# Side-chain swaps in a minibinder against SixA

A histidine near the start of the target chain, in an Arg-His-Gly motif, is the most distinctive residue of this binding site. The target is the phosphohistidine phosphatase SixA from Jeotgalibaca, a member of an enzyme family that uses this histidine for catalysis.

Target sequence: MKGELLLIRHGKAGSAEPNKNDFYRPLTEKGRAEFTTFLQTIQSQIATEGLEVWTSPLTRAKQTAALFTTELELPTYAEKVFLADGNLEACLNALKMKPNFRVACVGHEPFMSMWVHELTGVRTPFHKGAMMRIVFDGADVKLDWKQSPKS

Starting minibinder, 93 residues long: EDEDEDEDEDEESEEERRERRRRKRELLKEFIKAVKEFLEKSKNNREIRKAIAEMTYFFLAYYRTGDDPDDLLEDLRFFKAFMSRELERLRQQ

This is the structural model for those sequences.
Amino acid sequence: MKGELLLIRHGKAGSAEPNKNDFYRPLTEKGRAEFTTFLQTIQSQIATEGLEVWTSPLTRAKQTAALFTTELELPTYAEKVFLADGNLEACLNALKMKPNFRVACVGHEPFMSMWVHELTGVRTPFHKGAMMRIVFDGADVKLDWKQSPKS
Amino acid sequence: EDEDEDEDEDEESEEERRERRRRKRELLKEFIKAVKEFLEKSKNNREIRKAIAEMTYFFLAYYRTGDDPDDLLEDLRFFKAFMSRELERLRQQ
């Protein structure tokens, strides 16, 4: 496999309510603003040529992906169930179908941290809205950088 | 000249801080209970016990950083769902 993978934890979402379907819980106004400002700050570090955006189908992840696509002037995003259920094998199989892939994935903890550790050996948690770039060069898979809205 | 108001974020009352800490402690107790149940059900399966250890590491890292209790609850729910699927997959083999 050869390519670039950006893993993104969705931005700050509203309060969880016991009697509401958590699938639809949205980003807060502050969460949207923080992620947007963050993107504007790091935009030059993101290569956008051929960049596809994949997201968990949960509302807060889709909203994060929509902000990402809007700020980077990308056409759209695609929903991938494996980002909601943490299926790394399914994600890797989808990436293998693309020569020299460049993909950004919006997902959830604890899966994002577990994926970084499984792929690169690095143990590092994601803050809300954080982004980590992983470079694949055959069997050599490395964490290239990580960035966080509040850091 | 109206002014406003950009002050809504930094004012957490002492009672709100107390409640946030209480909720975090309750979530930690629930997490520990879940870990104990999954360890018992794993029956020493090495891969499942490794997954429990990793998820415990990351949950405790978020707990210590002062993450919002709602985010910790979300992490706990995903943890439970993931482990339940892995244990069911193990039983079907």
């Amino acid at each position: 496999m050869k390519g670039e993978l950006l893993l993104i934890r969705h931005g700050k979402a509203g309060s969880a309510e016991p009697n509401k379907n958590d699938f639809y819980r949205p980003l807060t106004e502050k969460g949207r603003a923080e992620f947007t400002t963050f993107l504007q700050t790091i935009q030059s570090q993101i290569a956008t040529e051929g960049l596809e955006v994949w997201t968990s189908p949960l509302t807060r992840a889709k909203q994060t992906a929509a902000l990402f696509t809007t700020e980077l002037e990308l056409p759209t995003y695609a929903e991938k169930v494996f980002l909601a259920d943490g299926n790394l094998e399914a994600c890797l199989n989808a990436l293998k179908m693309k020569p020299n892939f460049r993909v950004a994935c919006v997902g959830h903890e604890p899966f994002m941290s577990m994926w970084v550790h499984e792929l690169t050996g690095v143990r590092t948690p994601f803050h809300k809205g954080a982004m980590m770039r992983i470079v694949f060069d055959g069997a050599d898979v490395k964490l290239d950088w990580k960035q966080s809205p509040k850091s | 000249e109206d002014e406003d108001e950009d002050e809504d974020e930094d004012e957490e009352s002492e009672e709100e801080r107390r409640e946030r800490r209480r909720r975090k402690r309750e979530l930690l107790k629930e997490f520990i209970k879940a870990v104990k149940e999954f360890l018992e059900k794993s029956k020493n399966n090495r891969e499942i016990r490794k997954a429990i250890a990793e998820m415990t590491y990351f949950f405790l890292a978020y707990y210590r950083t002062g993450d919002d209790p709602d985010d910790l609850l979300e992490d706990l729910r995903f943890f439970k769902a993931f482990m339940s699927r892995e244990l069911e997959r193990l039983r079907q083999q």

Every structure and binding effect described here is computed, and nothing has been measured.

The binder meets the target mainly through helices 2 and 3. Each round makes one or two swaps in the template, meaning the best design so far, and the variant replaces the template only if its predicted affinity is higher.

## Round 1: Tyr57 to Trp

Tyr57, in binder helix 2, rests against the target's Arg123. Swapping it for Trp enlarges the aromatic side chain.

Predicted affinity is about the same, and the template keeps Tyr57. The tryptophan only grazes Arg123, so its extra ring surface seems to go unused.

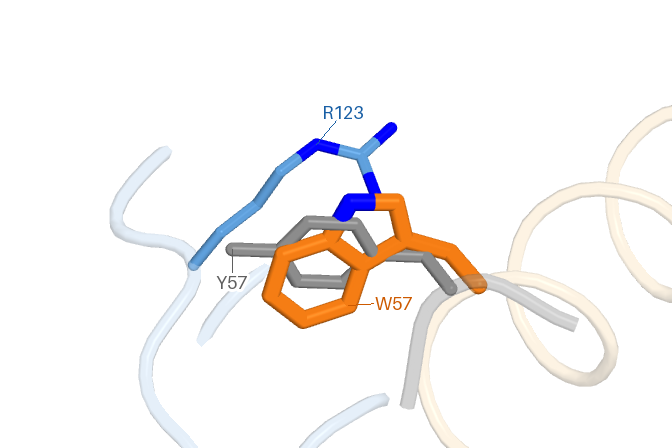
Tyr57 to Trp beside target Arg123, with the old side chain in gray, the new one in orange and the target in blue. In every panel, a dashed line is a polar contact in that particular model; the description keeps to bonds found in a majority of the models.

## Round 2: Glu54 to Met

Glu54 in helix 2 lies against the target's His117 and hydrogen-bonds to it. Met offers a flexible, nonpolar chain in place of the acid.

The swap leaves predicted affinity essentially unchanged and is not kept. Met54 touches target Met114 and His117 without the hydrogen bond. Nearby, binder Phe58 gains contact with target Thr124, while binder Tyr62 loses its hydrogen bond to target Ser113. The added packing may roughly offset the lost polar contacts.

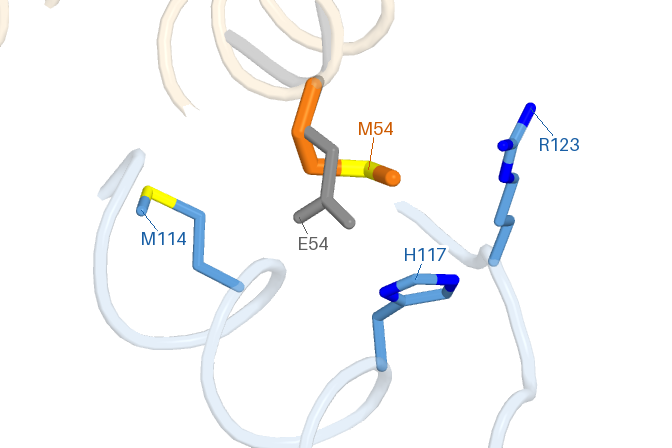
Glu54 to Met, with target Met114, His117 and Arg123.

## Round 3: Asp71 to Ala and Glu74 to Lys

Two acids in helix 3 change together, one to a small neutral residue and one to a base. Asp71 lies against the target's Lys128 in a salt bridge. Glu74 hydrogen-bonds to target His10 and His108 and forms salt bridges with Arg25 and Arg60.

Predicted affinity is lower, and both swaps are dropped. The variant cannot be placed reliably on the target, so its contacts are unknown. Making the binder more positive opposite a basic surface is a plausible cause, although this round cannot divide the loss between the swaps.

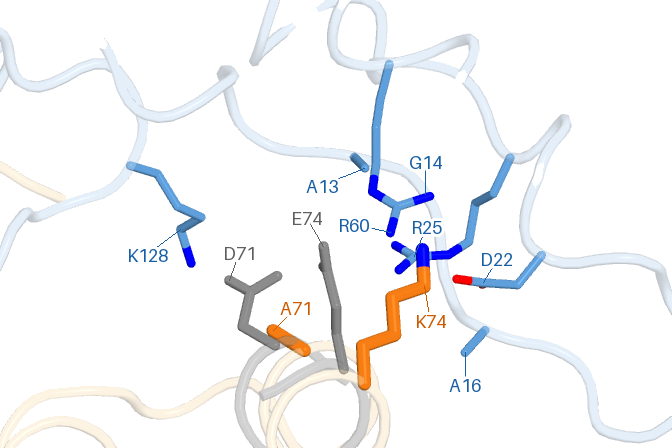
Asp71 to Ala and Glu74 to Lys, laid onto the template's pose, with target residues including Arg25, Arg60 and Lys128.

## Round 4: Glu74 to Arg

Here binder Glu74 changes alone. Its carboxylate, held among the target's His10, His108, Arg25 and Arg60, gives way to a longer, positively charged side chain.

The result is lower predicted affinity, so Glu74 stays. No dependable bound arrangement emerges. Arginine probably meets repulsion from the target's own arginines, in a pocket whose chemistry suits an anion.

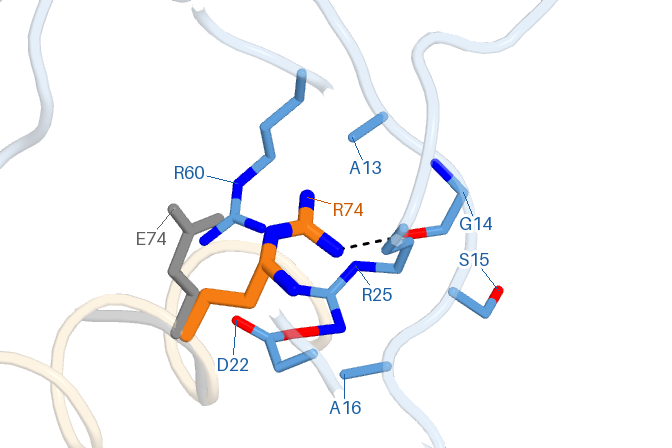
Glu74 to Arg, with target Asp22, Arg25, Arg60 and the loop from Ala13 to Ala16.

## Round 5: Asp71 to Glu

Binder Asp71 pairs with the target's Lys128. Glu preserves the negative charge and extends the side chain by one methylene group.

Predicted affinity comes out lower, and the template retains Asp71. The variant's position on the target is too uncertain for contacts to explain the loss. Since the charge is the same, side-chain length or flexibility may matter here.

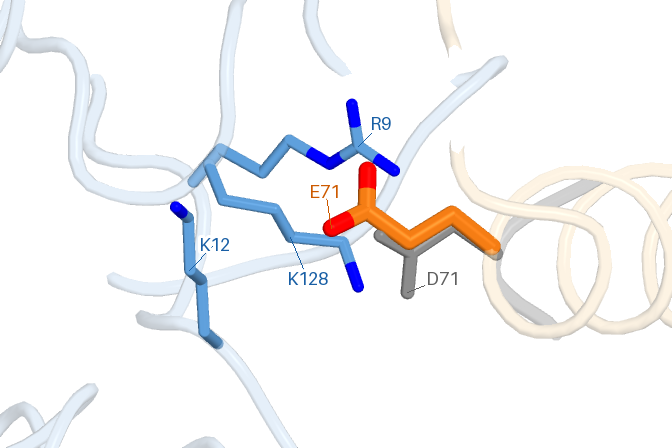
Asp71 to Glu, with target Arg9, Lys12 and Lys128.

## Round 6: Phe58 to Leu

Phe58 in helix 2 spreads its ring across the target's Ser113, Met114, Arg123 and Pro125. Leu is also hydrophobic, but smaller.

There is little change in predicted affinity, and Phe58 remains. Leu58 sits against target Pro110, Ser113 and Pro125, and binder Asp71 gains a salt bridge to target Lys12. Meanwhile, binder Tyr57 loses contact with Arg123, and the hydrogen bonds from binder Tyr62 to Ser113 and binder Glu74 to His108 disappear. The patch appears to accept a nonpolar side chain without requiring a ring.

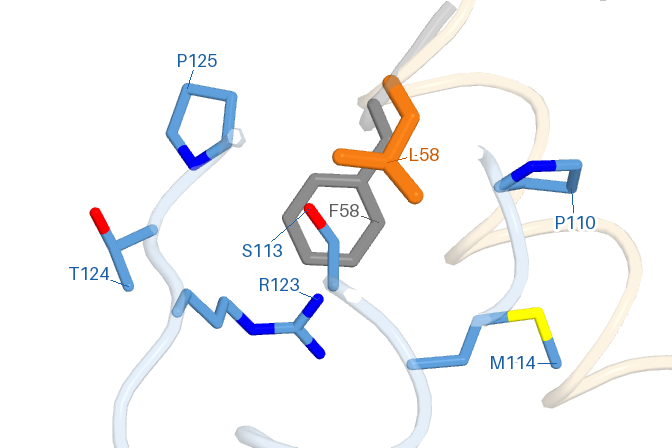
Phe58 to Leu, with target residues including Pro110, Ser113, Met114 and Pro125.

## Round 7: Met55 to Leu

Met55 in helix 2 nestles against the target's Pro110 and Met114. Leu brings similar bulk in a branched shape.

Predicted affinity holds about level, so the template is unchanged. Leu55 touches the same target residues, which suggests that the two side chains do much the same job.

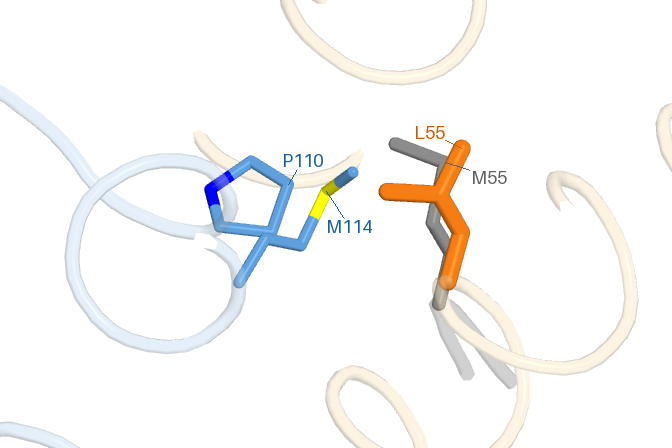
Met55 to Leu, with target Pro110 and Met114.

## Round 8: Asp75 to Met

Asp75 in helix 3 forms a salt bridge with the target's Arg9. Met removes that charge and supplies a longer, nonpolar chain.

Predicted affinity is much higher, and the Met75 variant becomes the template. The methionine lies against target Glu109 and Pro110. Binder Asp71 takes over the salt bridge to Arg9, while giving up close packing against Lys128. In helix 2, Glu54 gains a salt bridge to target Arg123, Met55 reaches target Phe111, and Tyr62 loses its hydrogen bond to target Ser113.

A likely reading is that the aspartate sits uncomfortably near the negative Glu109, whereas methionine fills the space without repulsion. A residue can make a salt bridge and still be worth replacing, especially when a neighbor can adopt its partner.

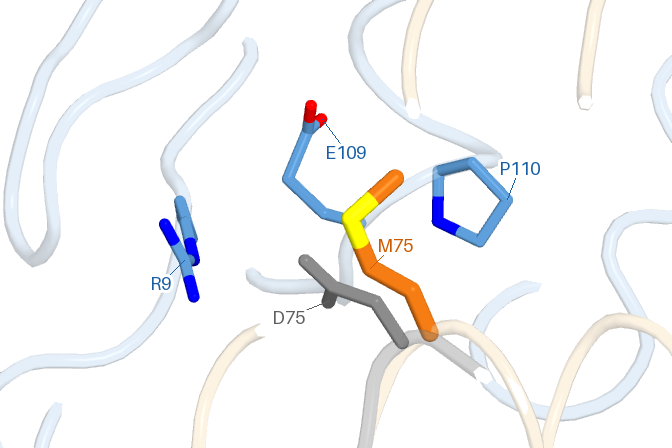
Asp75 to Met, with target Arg9, Glu109 and Pro110.

## Round 9: Lys50 to Glu

In the current template, Lys50 of helix 2 makes a salt bridge with the target's Glu118. The swap to Glu reverses its charge.

This gives lower predicted affinity, and Lys50 is retained. Glu50 finds no lasting partner on the target. The loss probably reflects the missing salt bridge, perhaps with added repulsion between the acids.

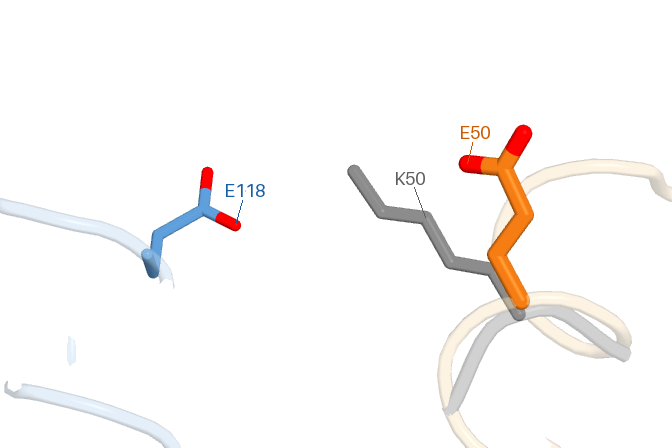
Lys50 to Glu, with target Glu118.

## Round 10: Glu74 to Ile

Binder Glu74 now hydrogen-bonds to the target's His10 and pairs with Arg25 and Arg60. Ile puts a branched hydrocarbon in its place.

Predicted affinity is much lower, and the swap is discarded. Ile74 makes only glancing contact with target Asp22, Arg25 and Arg60, and binder Glu54 loses its salt bridge to target Arg123. Because isoleucine adds no positive charge, the result suggests that losing the carboxylate is costly in itself.

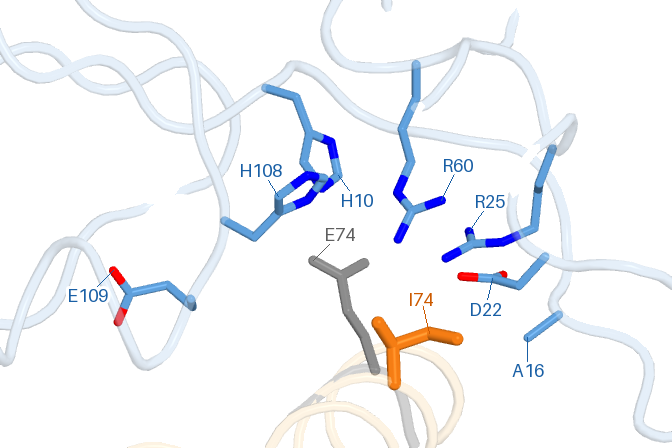
Glu74 to Ile, with target residues including His10, Asp22, Arg25 and Arg60.

## Round 11: Lys50 to Glu and Glu74 to Asn

Binder Lys50, the partner of target Glu118, becomes an acid. At the same time binder Glu74, which engages target His10, Arg25 and Arg60, becomes a shorter, neutral amide.

Together the swaps give much lower predicted affinity, and neither is carried forward. The modelled complex is too uncertain to read contacts from. Lost charge pairing on both helices is the likely cause. Glu50 is already unfavorable alone in round 9, but the share due to Asn74 is not isolated.

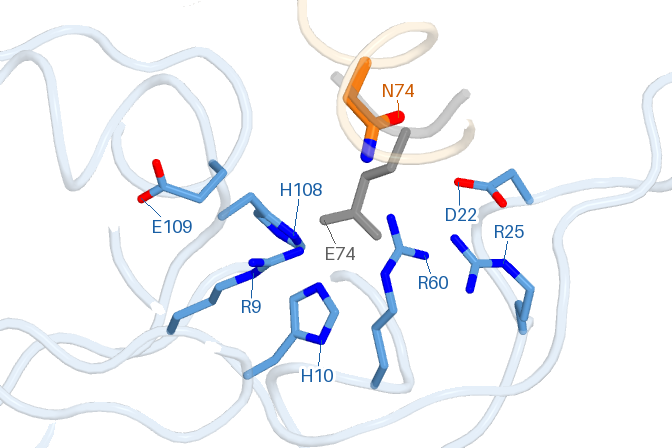
Glu74 to Asn, with target residues including His10, Arg25, Arg60 and His108.

## Round 12: Phe78 to Asn

Phe78 in helix 3 leans on the target's His108 and Phe111. Asn exchanges the large ring for a small polar group.

Predicted affinity is higher, so Asn78 joins Met75 in the template. The asparagine keeps contact with Phe111 and hydrogen-bonds to the backbone of target Glu109, though it no longer leans on His108. It plausibly helps by satisfying a backbone polar group that a phenyl ring cannot pair with.

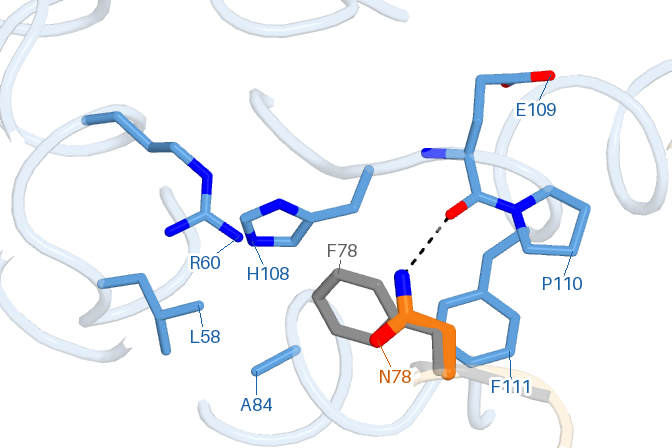
Phe78 to Asn, with target residues including His108, Glu109, Pro110 and Phe111.

## Round 13: Glu74 to Asn and Arg77 to Thr

Both swaps replace charged residues of helix 3 with shorter, neutral ones. In this template, Glu74 hydrogen-bonds to the target's His10 and His108 and pairs with Arg60. Arg77 hydrogen-bonds to the backbone of target Glu17 and Pro18, lies along Pro18 and Asp22, and forms a salt bridge with Asp22.

The variant has much lower predicted affinity and is set aside. Asn74 manages only a hydrogen bond to Arg60, and Thr77 has no consistent contact with the target. Binder Asp68 also loses its salt bridge to target Lys128, and binder Leu73 loses contact with target Ala16. Earlier rounds make position 74 the main suspect, but this pair alone cannot establish that.

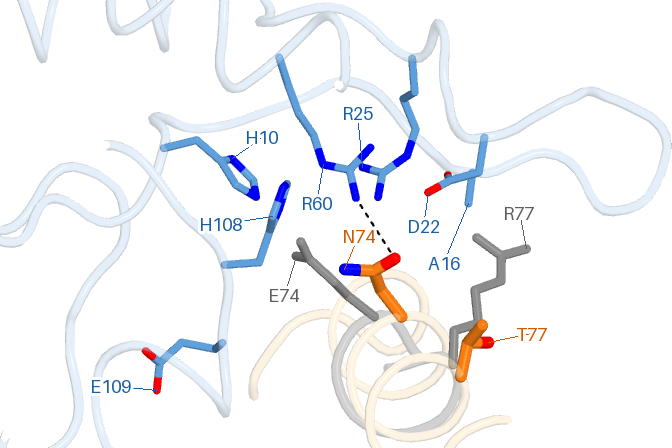
Glu74 to Asn and Arg77 to Thr, with target residues including His10, Asp22, Arg60 and His108.

## Round 14: Tyr62 to Phe and Arg77 to Ser

Tyr62 in helix 2 rests on the target's Glu109 and Pro125 and hydrogen-bonds to Glu109 and the backbone of Phe126. Phe removes its hydroxyl. The second swap shortens binder Arg77, which reaches target Glu17, Pro18 and Asp22.

Predicted affinity scarcely moves, and the template keeps both original residues. Phe62 touches Glu109, Pro125 and Phe126 without hydrogen bonds, while Ser77 makes no persistent target contact. Unless the swaps offset each other, neither the hydroxyl nor the arginine seems to add much. That fits Glu74 being the more important loss in round 13.

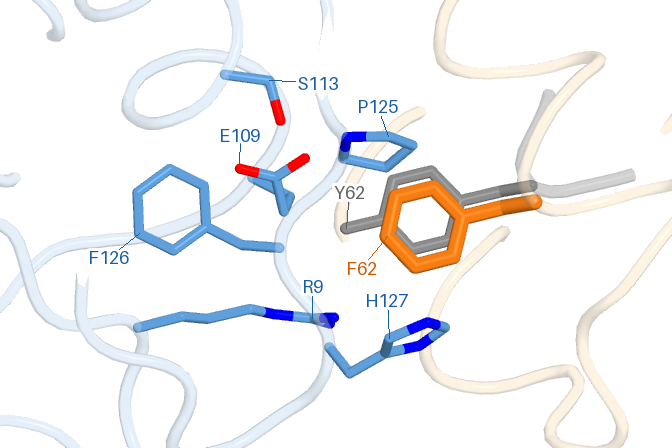
Tyr62 to Phe, with target residues including Glu109, Ser113, Pro125 and Phe126.

## Round 15: Arg77 to Lys

Binder Arg77 changes alone to Lys. This keeps a positive charge but removes the guanidinium group from a side chain that contacts target Glu17, Pro18 and Asp22.

No clear difference in predicted affinity results, so Arg77 stays. Lys77 retains only the hydrogen bond to the Glu17 backbone. The other loop contacts apparently bring little net benefit, perhaps because water competes well for them.

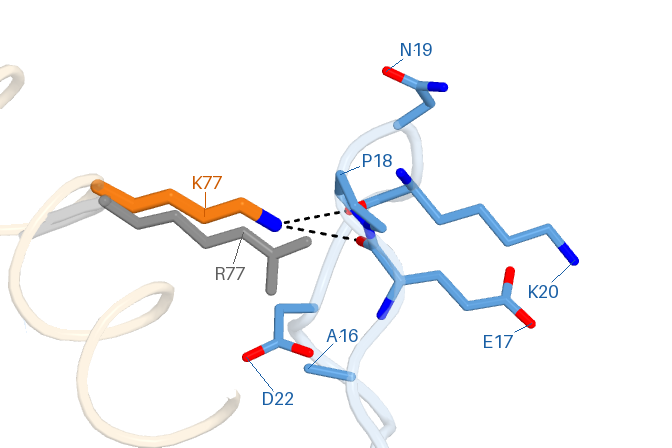
Arg77 to Lys, with target Asp22 and the loop from Ala16 to Lys20.

## Round 16: Asp70 to Asn

Asp70 in helix 3 sits against the target's Ser15 and Ala16 and hydrogen-bonds to the Ala16 backbone. Asn has nearly the same shape without the charge.

Predicted affinity is much as before, and the swap is not adopted. Asn70 reproduces the aspartate's contacts, so a negative charge seems unnecessary at this position.

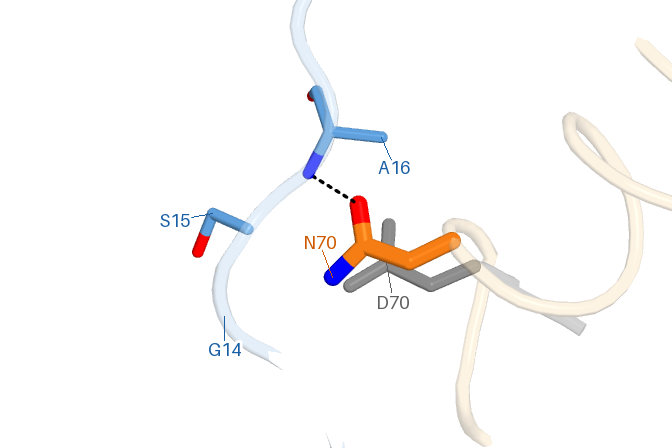
Asp70 to Asn, with target Gly14, Ser15 and Ala16.

## Round 17: Met55 to Phe and Asp70 to Ser

Binder Met55, now touching the target's Pro110, Phe111 and Met114, becomes aromatic. Binder Asp70, which contacts target Ser15 and Ala16, becomes smaller and neutral.

With both swaps predicted affinity is higher, and the pair enters the template. Phe55 meets the same hydrophobic residues as methionine, and Ser70 preserves the loop contacts, including the hydrogen bond to the Ala16 backbone. Binder Glu54 gains contact with target Met114, and binder Phe58 with target Pro110. The ring may fill the hydrophobic patch more fully, or serine may fit the loop more easily, but neither swap is tested alone.

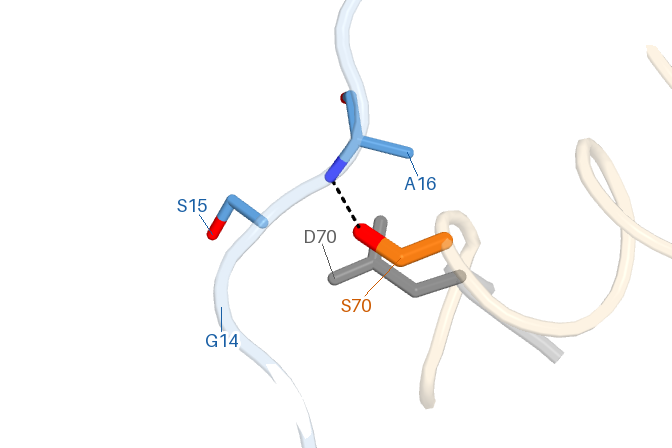
Asp70 to Ser, with target Gly14, Ser15 and Ala16.

## The resulting design

The best design overall comes from round 17 and carries Met55 to Phe, Asp70 to Ser, Asp75 to Met and Phe78 to Asn. Its predicted affinity is much higher than that of the starting binder, and its interface is modelled with confidence.

Final sequence: EDEDEDEDEDEESEEERRERRRRKRELLKEFIKAVKEFLEKSKNNREIRKAIAEFTYFFLAYYRTGDDPSDLLEMLRNFKAFMSRELERLRQQ

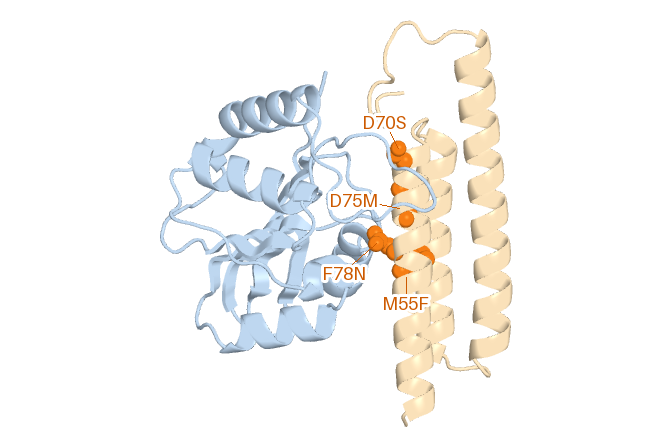
The whole final complex, with the target in pale blue, the binder in pale orange and the side chains that differ from the start as orange spheres.

## What this target wants from a binder

The predictions favor acids placed precisely against the target's basic pocket. The clearest case is binder Glu74, among target His10, His108, Arg25 and Arg60: every variant that replaces it has lower predicted affinity. Binder position 71 favors the short Asp over Glu, beside target Arg9 and Lys128. Position 50 favors Lys over Glu, opposite target Glu118.

Around target Pro110, Phe111 and Met114, the predictions mostly favor nonpolar side chains. These include Met at binder position 75, Phe or Leu at 58, and a hydrophobic residue at 55, where Phe does best in combination with Ser70. Position 78 is the exception, favoring an Asn that can bond to the target backbone. Binder Phe82 and Arg85 also contact the target, but their importance is untested.

Binder positions 54, 57, 62, 70 and 77 appear more tolerant, even where they make hydrogen bonds or salt bridges. The changes to avoid, according to the predictions, are removing or reversing the charge at 74, lengthening the acid at 71, and placing an acid at 50 or 75.